Engineer: What is the target, and where is the site?

Analyst: It is a T9SS type A sorting domain-containing protein from Formosa undariae, possibly just one domain of it. The site spans several strands and neighboring loops. All structures and binding effects here are model predictions, not experimental measurements.

Engineer: The target sequence is PVPAKNTLNIKGITKDTTVQIYNITGALVQSTAIRVNAAAIDTSSLNSGIYFIKIENTVKKFVINK

The starting antibody Fv, numbered sequentially along each chain, is VH: QVQLQESGPGLVKPSETLSLTCTVSGGSLSNDYSFWGWIRQPPGKGLEWIGSISFEGWGDYNPSLKSRVTISVDTSKNQFSLKMNSMTAADTAVYYCARYTIDFSDRGPNLQLQPRSYWGQGTLVTVSS VL: QSALTQPPSVSGAPGQRVAISCTGSSANIGGGKPVHWYQQLPRTAPKLLIYGTSNRASGVPDRFSGSQSGTSASLVITGLQPEDEADYFCQSVDNSEGSMVFGTGTKVTVL

The two are predicted to dock like this:
Amino acid sequence: PVPAKNTLNIKGITKDTTVQIYNITGALVQSTAIRVNAAAIDTSSLNSGIYFIKIENTVKKFVINK
Amino acid sequence: QVQLQESGPGLVKPSETLSLTCTVSGGSLSNDYSFWGWIRQPPGKGLEWIGSISFEGWGDYNPSLKSRVTISVDTSKNQFSLKMNSMTAADTAVYYCARYTIDFSDRGPNLQLQPRSYWGQGTLVTVSS
Amino acid sequence: QSALTQPPSVSGAPGQRVAISCTGSSANIGGGKPVHWYQQLPRTAPKLLIYGTSNRASGVPDRFSGSQSGTSASLVITGLQPEDEADYFCQSVDNSEGSMVFGTGTKVTVL
């Protein structure tokens, strides 16, 4: 995983869906609707730290390092 | 299976710094869904979480201890460590290292934290002059 | 950091039912955070007993069960056995501090 700052690159979005981002305490910190084939998510509001992004049934860790 | 073993001195003088190491075997410390933590238990008393760290070095700490605690990771040695400054008699306790795993449930939008913790045996640290 | 409140002790005769409460706040249990339970035998590290409020860890007998409602959780032991004599701790996550919190602990005595 490559640290992000204001944008998290994504791929494999095959349908319109909702992205949920959680911090390490399990709190939902961002929820965003995205379209099929979306390539990026705006993360500019997130402080530096560890996060988990949930897309459909998949969860991945990412790091914001500003 | 992952195993954890604490090492470090059993006796620390007041005002000095405690330094403990946890060696991880049977698995890699470098795991995206694990956090590596320290927990302590004063004799005859309850458990107190000290803090946890990811293998990348991002940590979270008990607010009441945060000002004097540092947790660090050495991925090349598959180890993580605890430093706690300004030790007092109140810090006498068994110190445990532990593995903490984050899982998600498909029943709702929130992260369910299910620690499948493996705990080390614990090491008694006594603070005495 | 606030601890989750447990009774200091409960007791029962072999075969009886005991229950251990674990009371928190809206910042943890009342906010829907799951509760985990650990069994600690004398001079040993705690072992995971119940995770995610009601799921038994591998090898845990079905006489142990957990539940959660409102700001509280409960561990129930039915058919109490002499080997169940131990300390029991609950654990959750506290939103207000972003931290792991443990219960105050309950000593179970088998009479």

What happens with heavy-chain S to N at position 105 and L to W at position 111?

Analyst: The variant ranks about the same, so the parent sequence, the best so far, stays. Heavy-chain W111 trades leucine's contacts with target Y22 and G26 for I24 and T25, while heavy-chain N105 gains a backbone hydrogen bond to target K54. The binder repositions and heavy-chain Y33 loses its bond to target V59, so gains and losses may cancel.

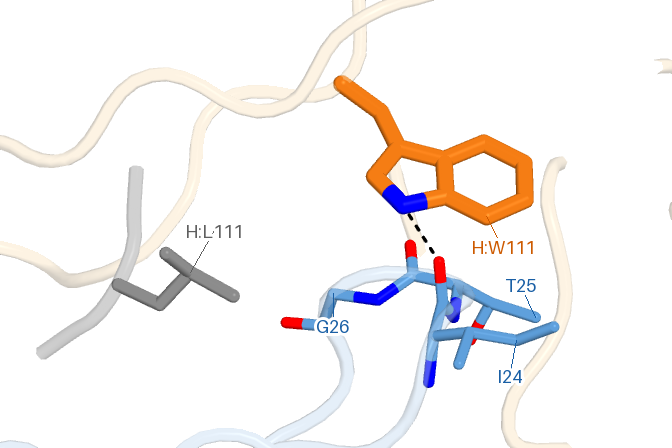
Heavy-chain L to W at position 111 near target I24, T25 and G26, with the old side chain gray, the new orange and the target blue. The close-ups each come from a single predicted structure, whose polar contacts are dashed; the discussion ignores those that don't recur across predictions.

Engineer: And light-chain K to N at position 33 with G to R at position 98?

Analyst: This variant is predicted to bind better and becomes the parent sequence. Both old residues only graze target T25. In CDR-L3, light-chain R98 now lies against target V29 and hydrogen-bonds to its backbone, while light-chain N33 makes no lasting contact. The binder resettles, letting light-chain N95 bond to the target L28 backbone. Arginine's reach plausibly helps, though neither edit is isolated.

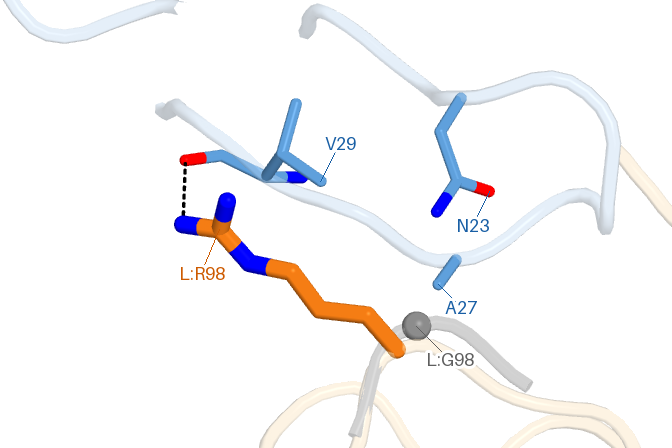
Light-chain G to R at position 98 near target N23, A27 and V29.

Engineer: What about heavy-chain L to Y at position 111 and light-chain R to K at position 98?

Analyst: The ranking is unchanged, and neither is kept. Light-chain K98 still touches target V29 but loses the hydrogen bond. Heavy-chain Y111 retains leucine's backbone bond to target K54 and adds packing there, which might compensate.

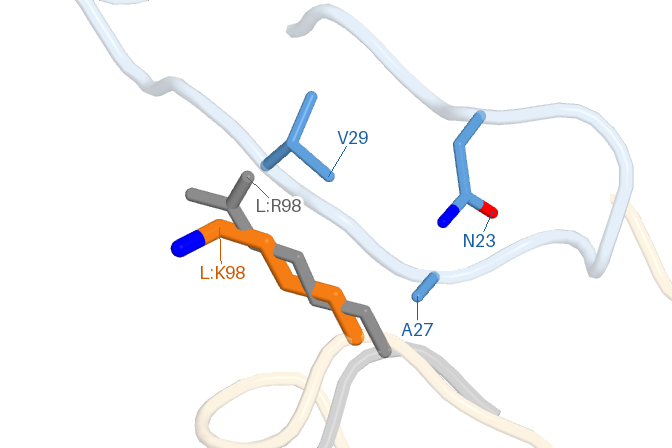
Light-chain R to K at position 98 near target N23, A27 and V29.

Engineer: Heavy-chain D to N at position 32, with light-chain D to G at position 94?

Analyst: It ranks lower and is dropped. Heavy-chain D32 forms a salt bridge with target K61, which neutral asparagine cannot, whereas light-chain D94 only brushes target A27. The variant cannot be placed reliably, so blaming the lost charge is an inference.

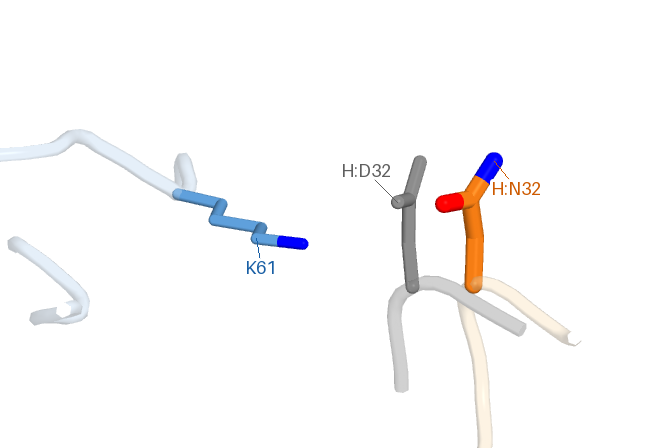
Heavy-chain D to N at position 32, overlaid on the parent complex beside target K61.

Engineer: How about heavy-chain F to E at position 35 and light-chain S to T at position 99?

Analyst: The pair is computed to be strongly unfavorable and is discarded. Heavy-chain F35, in CDR-H1, rests on target I24 and F52, while light-chain S99 skims target T25 and A27. No dependable arrangement emerges, but burying a carboxylate against hydrophobic residues is probably costly.

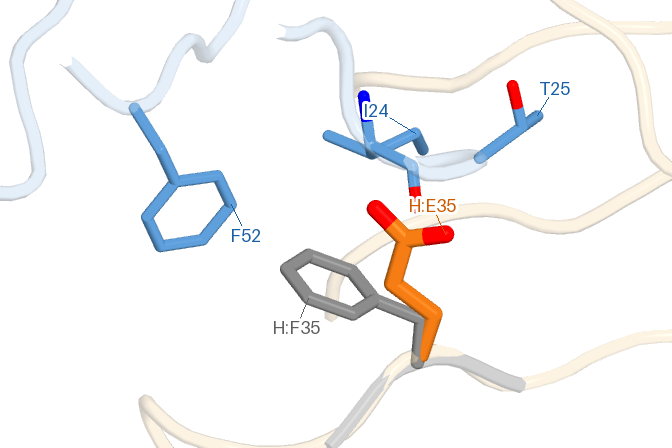
Heavy-chain F to E at position 35, overlaid on the parent complex near target I24, T25 and F52.

Engineer: And heavy-chain I to T at position 102 with light-chain N to D at position 95?

Analyst: This ranks level with the parent sequence, which stays. Heavy-chain T102 keeps target F52 but loses I24, perhaps offset by heavy-chain L113 reaching that phenylalanine. Light-chain D95 preserves asparagine's packing and hydrogen bond at target L28.

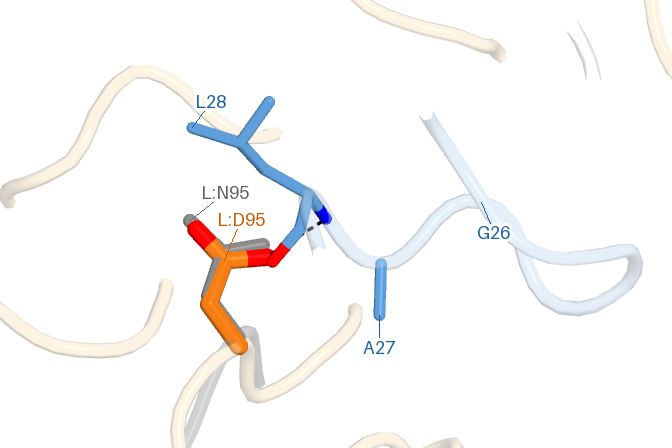
Light-chain N to D at position 95 near target G26, A27 and L28.

Engineer: What of heavy-chain F to L at position 35 and G to E at position 108?

Analyst: Predicted binding is worse, so both are dropped. The variant's placement is uncertain. Leucine may cover target I24 and F52 less well than the ring. Alternatively, replacing heavy-chain G108, which has no stable contact, may restrict the CDR-H3 loop.

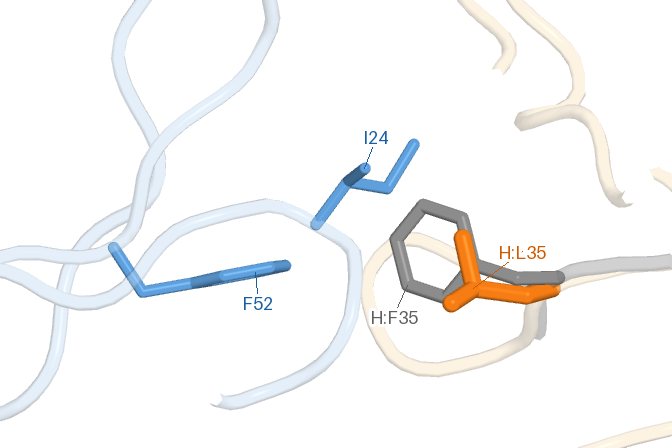
Heavy-chain F to L at position 35 near target I24 and F52.

Engineer: Heavy-chain W to Y at position 58, plus I to L at position 102?

Analyst: The variant ranks higher, and both edits carry forward. Heavy-chain Y58, in CDR-H2, covers target S48, G49, I50 and V63 just as tryptophan does. Heavy-chain L102 likewise keeps target I24 and F52. These unchanged contacts do not explain the gain.

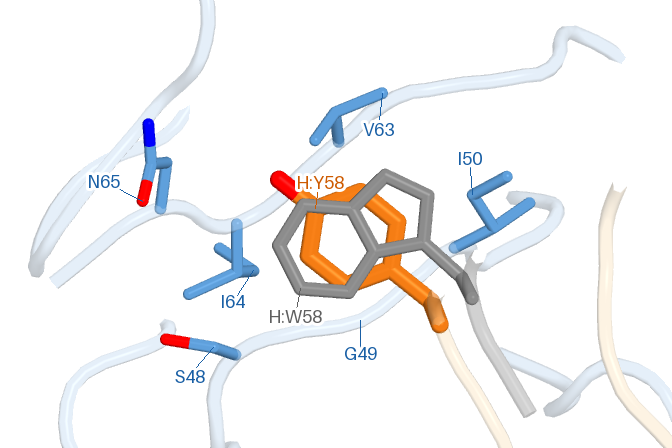
Heavy-chain W to Y at position 58 near target S48, G49, I50 and V63.

Engineer: What about heavy-chain F to N at position 35 with light-chain N to D at position 95?

Analyst: That is computed to be unfavorable, and the parent sequence stands. Heavy-chain N35 touches target I24 and bonds to its backbone but gives up F52, and heavy-chain F104 loses target Y22. Light-chain D95 again holds target L28, so suspicion falls on putting a polar side chain in a hydrophobic patch.

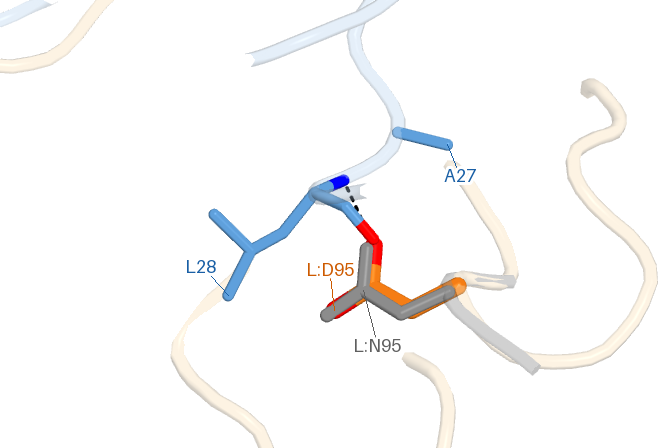
Light-chain N to D at position 95 beside target A27 and L28.

Engineer: And heavy-chain I to Y at position 53 with S to I at position 54?

Analyst: It ranks far lower and is set aside. Both original residues lightly touch target I24, and the serine also grazes target I50. The variant has no trustworthy placement; the bulkier side chains may crowd the interface or distort CDR-H2.

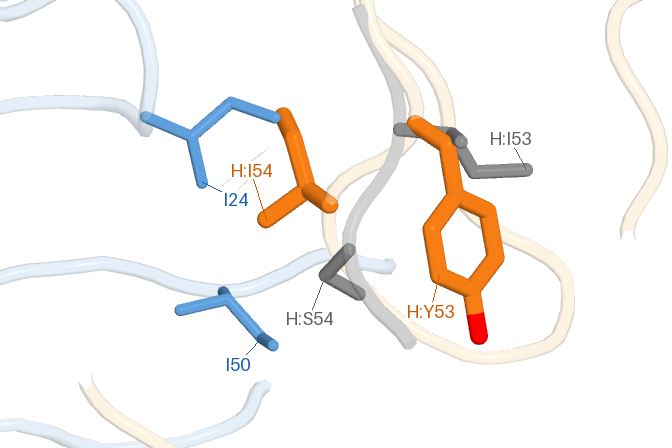
Heavy-chain I to Y at position 53 and S to I at position 54, overlaid on the parent complex near target I24 and I50.

Engineer: Heavy-chain L to R at position 111, with light-chain S to P at position 99?

Analyst: This is predicted to bind worse and is not kept. Heavy-chain L111 has a backbone bond to target Y22 and leans on K54, whereas arginine only skims target Q20, Y22 and L28. Light-chain P99 loses serine's faint touch on target T25. Nearby light-chain contacts with target L28 and V29 disappear, suggesting that proline may disturb CDR-L3.

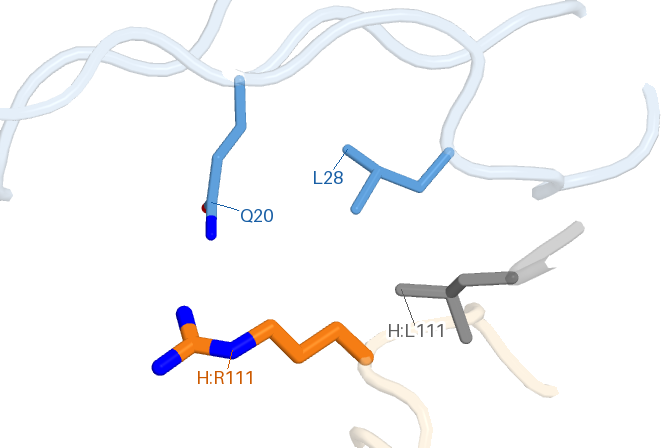
Heavy-chain L to R at position 111 near target Q20 and L28.

Engineer: How do heavy-chain D to L at position 60 and F to W at position 104 fare?

Analyst: They are computed to be favorable, giving a new parent sequence. Heavy-chain L60 keeps target I24 and adds N23. Heavy-chain W104 retains target Y22 and V59 and exchanges K54 for F52, while light-chain R98 gains a backbone bond to target N23. Removing a charge beside isoleucine and enlarging a ring amid aromatics could both help.

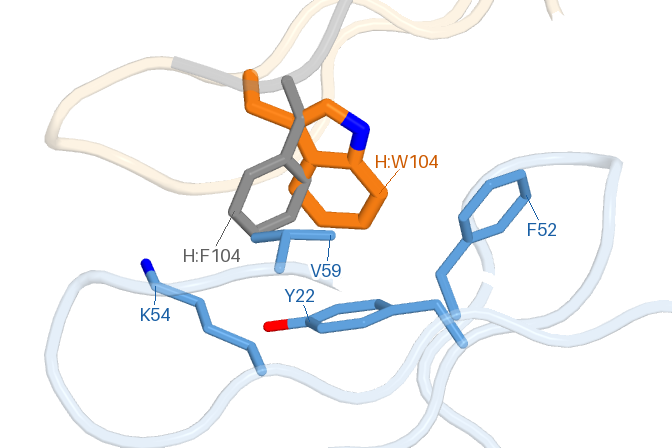
Heavy-chain F to W at position 104 among target Y22, F52, K54 and V59.

Engineer: And heavy-chain Y to F at position 33 with F to V at position 35?

Analyst: The variant ranks about equal, so nothing changes. Neither ring at heavy-chain position 33 makes steady contact. Heavy-chain V35 keeps target I24 but loses F52, and heavy-chain Y100 loses its bond to target I24. New packing at target I50 and T25 may compensate. Evidently the ring at position 35 is not indispensable.

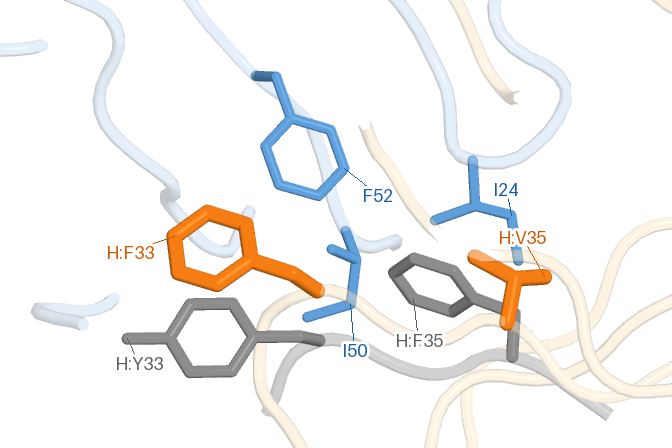
Heavy-chain F to V at position 35 and Y to F at position 33, near target I24, I50 and F52.

Engineer: What about heavy-chain Y to I at position 58 and Y to D at position 100?

Analyst: Predicted binding is much worse, and both are discarded. In the parent sequence, heavy-chain Y58 covers target G49, I50 and V63, and heavy-chain Y100 hydrogen-bonds to the target I24 backbone. Short, charged aspartate probably cannot replace that tyrosine, but the variant's position is too uncertain to assign blame.

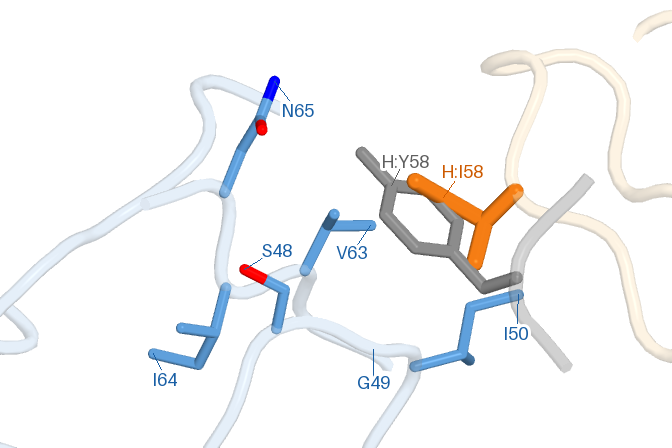
Heavy-chain Y to I at position 58 near target G49, I50 and V63.

Engineer: Heavy-chain Y to L at position 58, with L to I at position 111?

Analyst: It ranks neither higher nor lower, and the parent sequence stays. Heavy-chain L58 keeps target G49 and I50 without V63, and heavy-chain I111 loses leucine's contact with target T25. Those lost contacts appear dispensable.

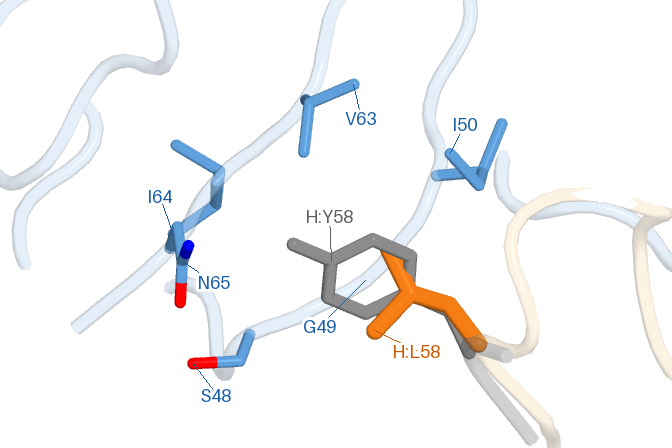
Heavy-chain Y to L at position 58 near target G49, I50 and V63.

Engineer: And heavy-chain F to K at position 35 with S to K at position 105?

Analyst: This ranks much lower and is dropped. Heavy-chain K35 touches target I24 but not F52. Valine tolerates that same loss, so the charge is a likelier problem. Heavy-chain K105 also loses serine's slight contact with target K54, which might repel it.

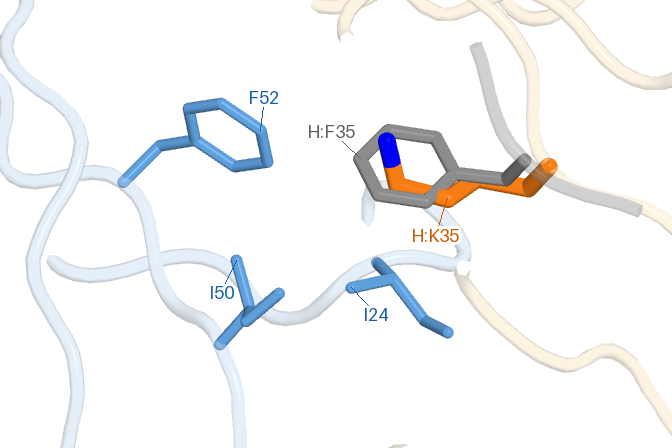
Heavy-chain F to K at position 35 near target I24, I50 and F52.

Engineer: What of heavy-chain E to G at position 56 and light-chain R to W at position 98?

Analyst: The computed effect is highly unfavorable, so neither stays. Glycine removes the salt bridge from heavy-chain E56 to target K61. Light-chain W98 lies against target I24, abandoning arginine's hydrogen bonds to target N23 and V29. Either loss could matter.

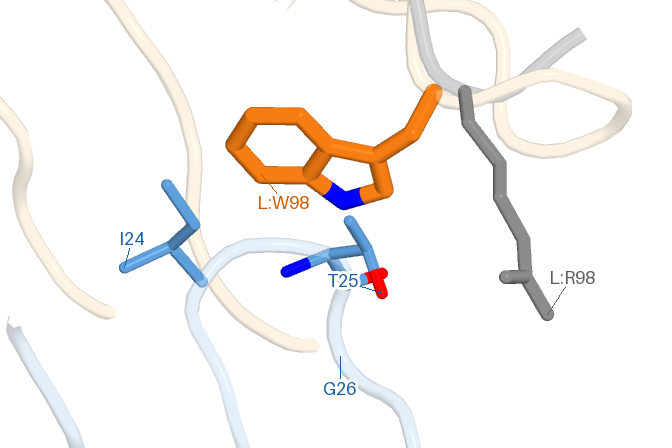
Light-chain R to W at position 98 near target I24, T25 and G26.

Engineer: Heavy-chain F to I at position 55, with light-chain S to W at position 99?

Analyst: The variant is predicted to bind far worse and is discarded. Heavy-chain I55, like phenylalanine, only grazes target K61, and now P1 too. Light-chain W99 replaces serine's light touch on target T25 and A27 with packing and a hydrogen bond at I24. However, the binder moves, losing heavy-chain contacts with target N23, I24 and T25, so tryptophan may be too bulky here.

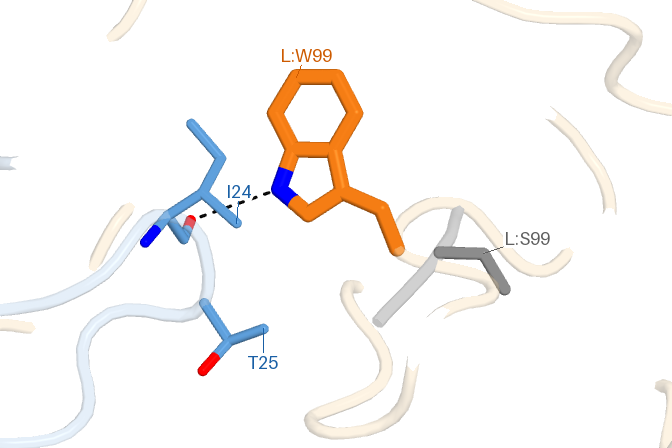
Light-chain S to W at position 99 near target I24 and T25.

Engineer: Which design is best overall?

Analyst: The one carrying heavy-chain Y58, L60, L102 and W104 with light-chain N33 and R98. It ranks far higher than the start, and its predicted interface is moderately confident.

Its sequence is VH: QVQLQESGPGLVKPSETLSLTCTVSGGSLSNDYSFWGWIRQPPGKGLEWIGSISFEGYGLYNPSLKSRVTISVDTSKNQFSLKMNSMTAADTAVYYCARYTLDWSDRGPNLQLQPRSYWGQGTLVTVSS VL: QSALTQPPSVSGAPGQRVAISCTGSSANIGGGNPVHWYQQLPRTAPKLLIYGTSNRASGVPDRFSGSQSGTSASLVITGLQPEDEADYFCQSVDNSERSMVFGTGTKVTVL

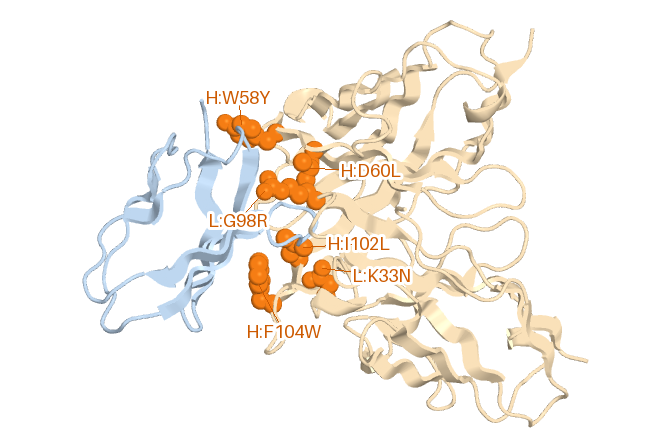
The final complex, with the target pale blue, the binder pale orange and side chains differing from the start as orange spheres.

Engineer: So what does this target want from a binder?

Analyst: The predictions favor hydrophobic cover for target I24, F52, Y22 and V59, supplied by heavy-chain F35, L60, L102 and W104. Over target G49 and I50, heavy-chain position 58 suits tyrosine or leucine. Acidic heavy-chain D32 and E56 pair with target K61. Heavy-chain Y100 and light-chain N95 and R98 bond to the target backbone at I24, L28 and V29, with lysine tolerated for that arginine.

Because the edits come in pairs, individual effects remain inferred. Still, the predictions argue against polar or charged residues at heavy-chain position 35, removing the acids near target K61, and adding bulk at heavy-chain positions 53 and 54 or light-chain position 99.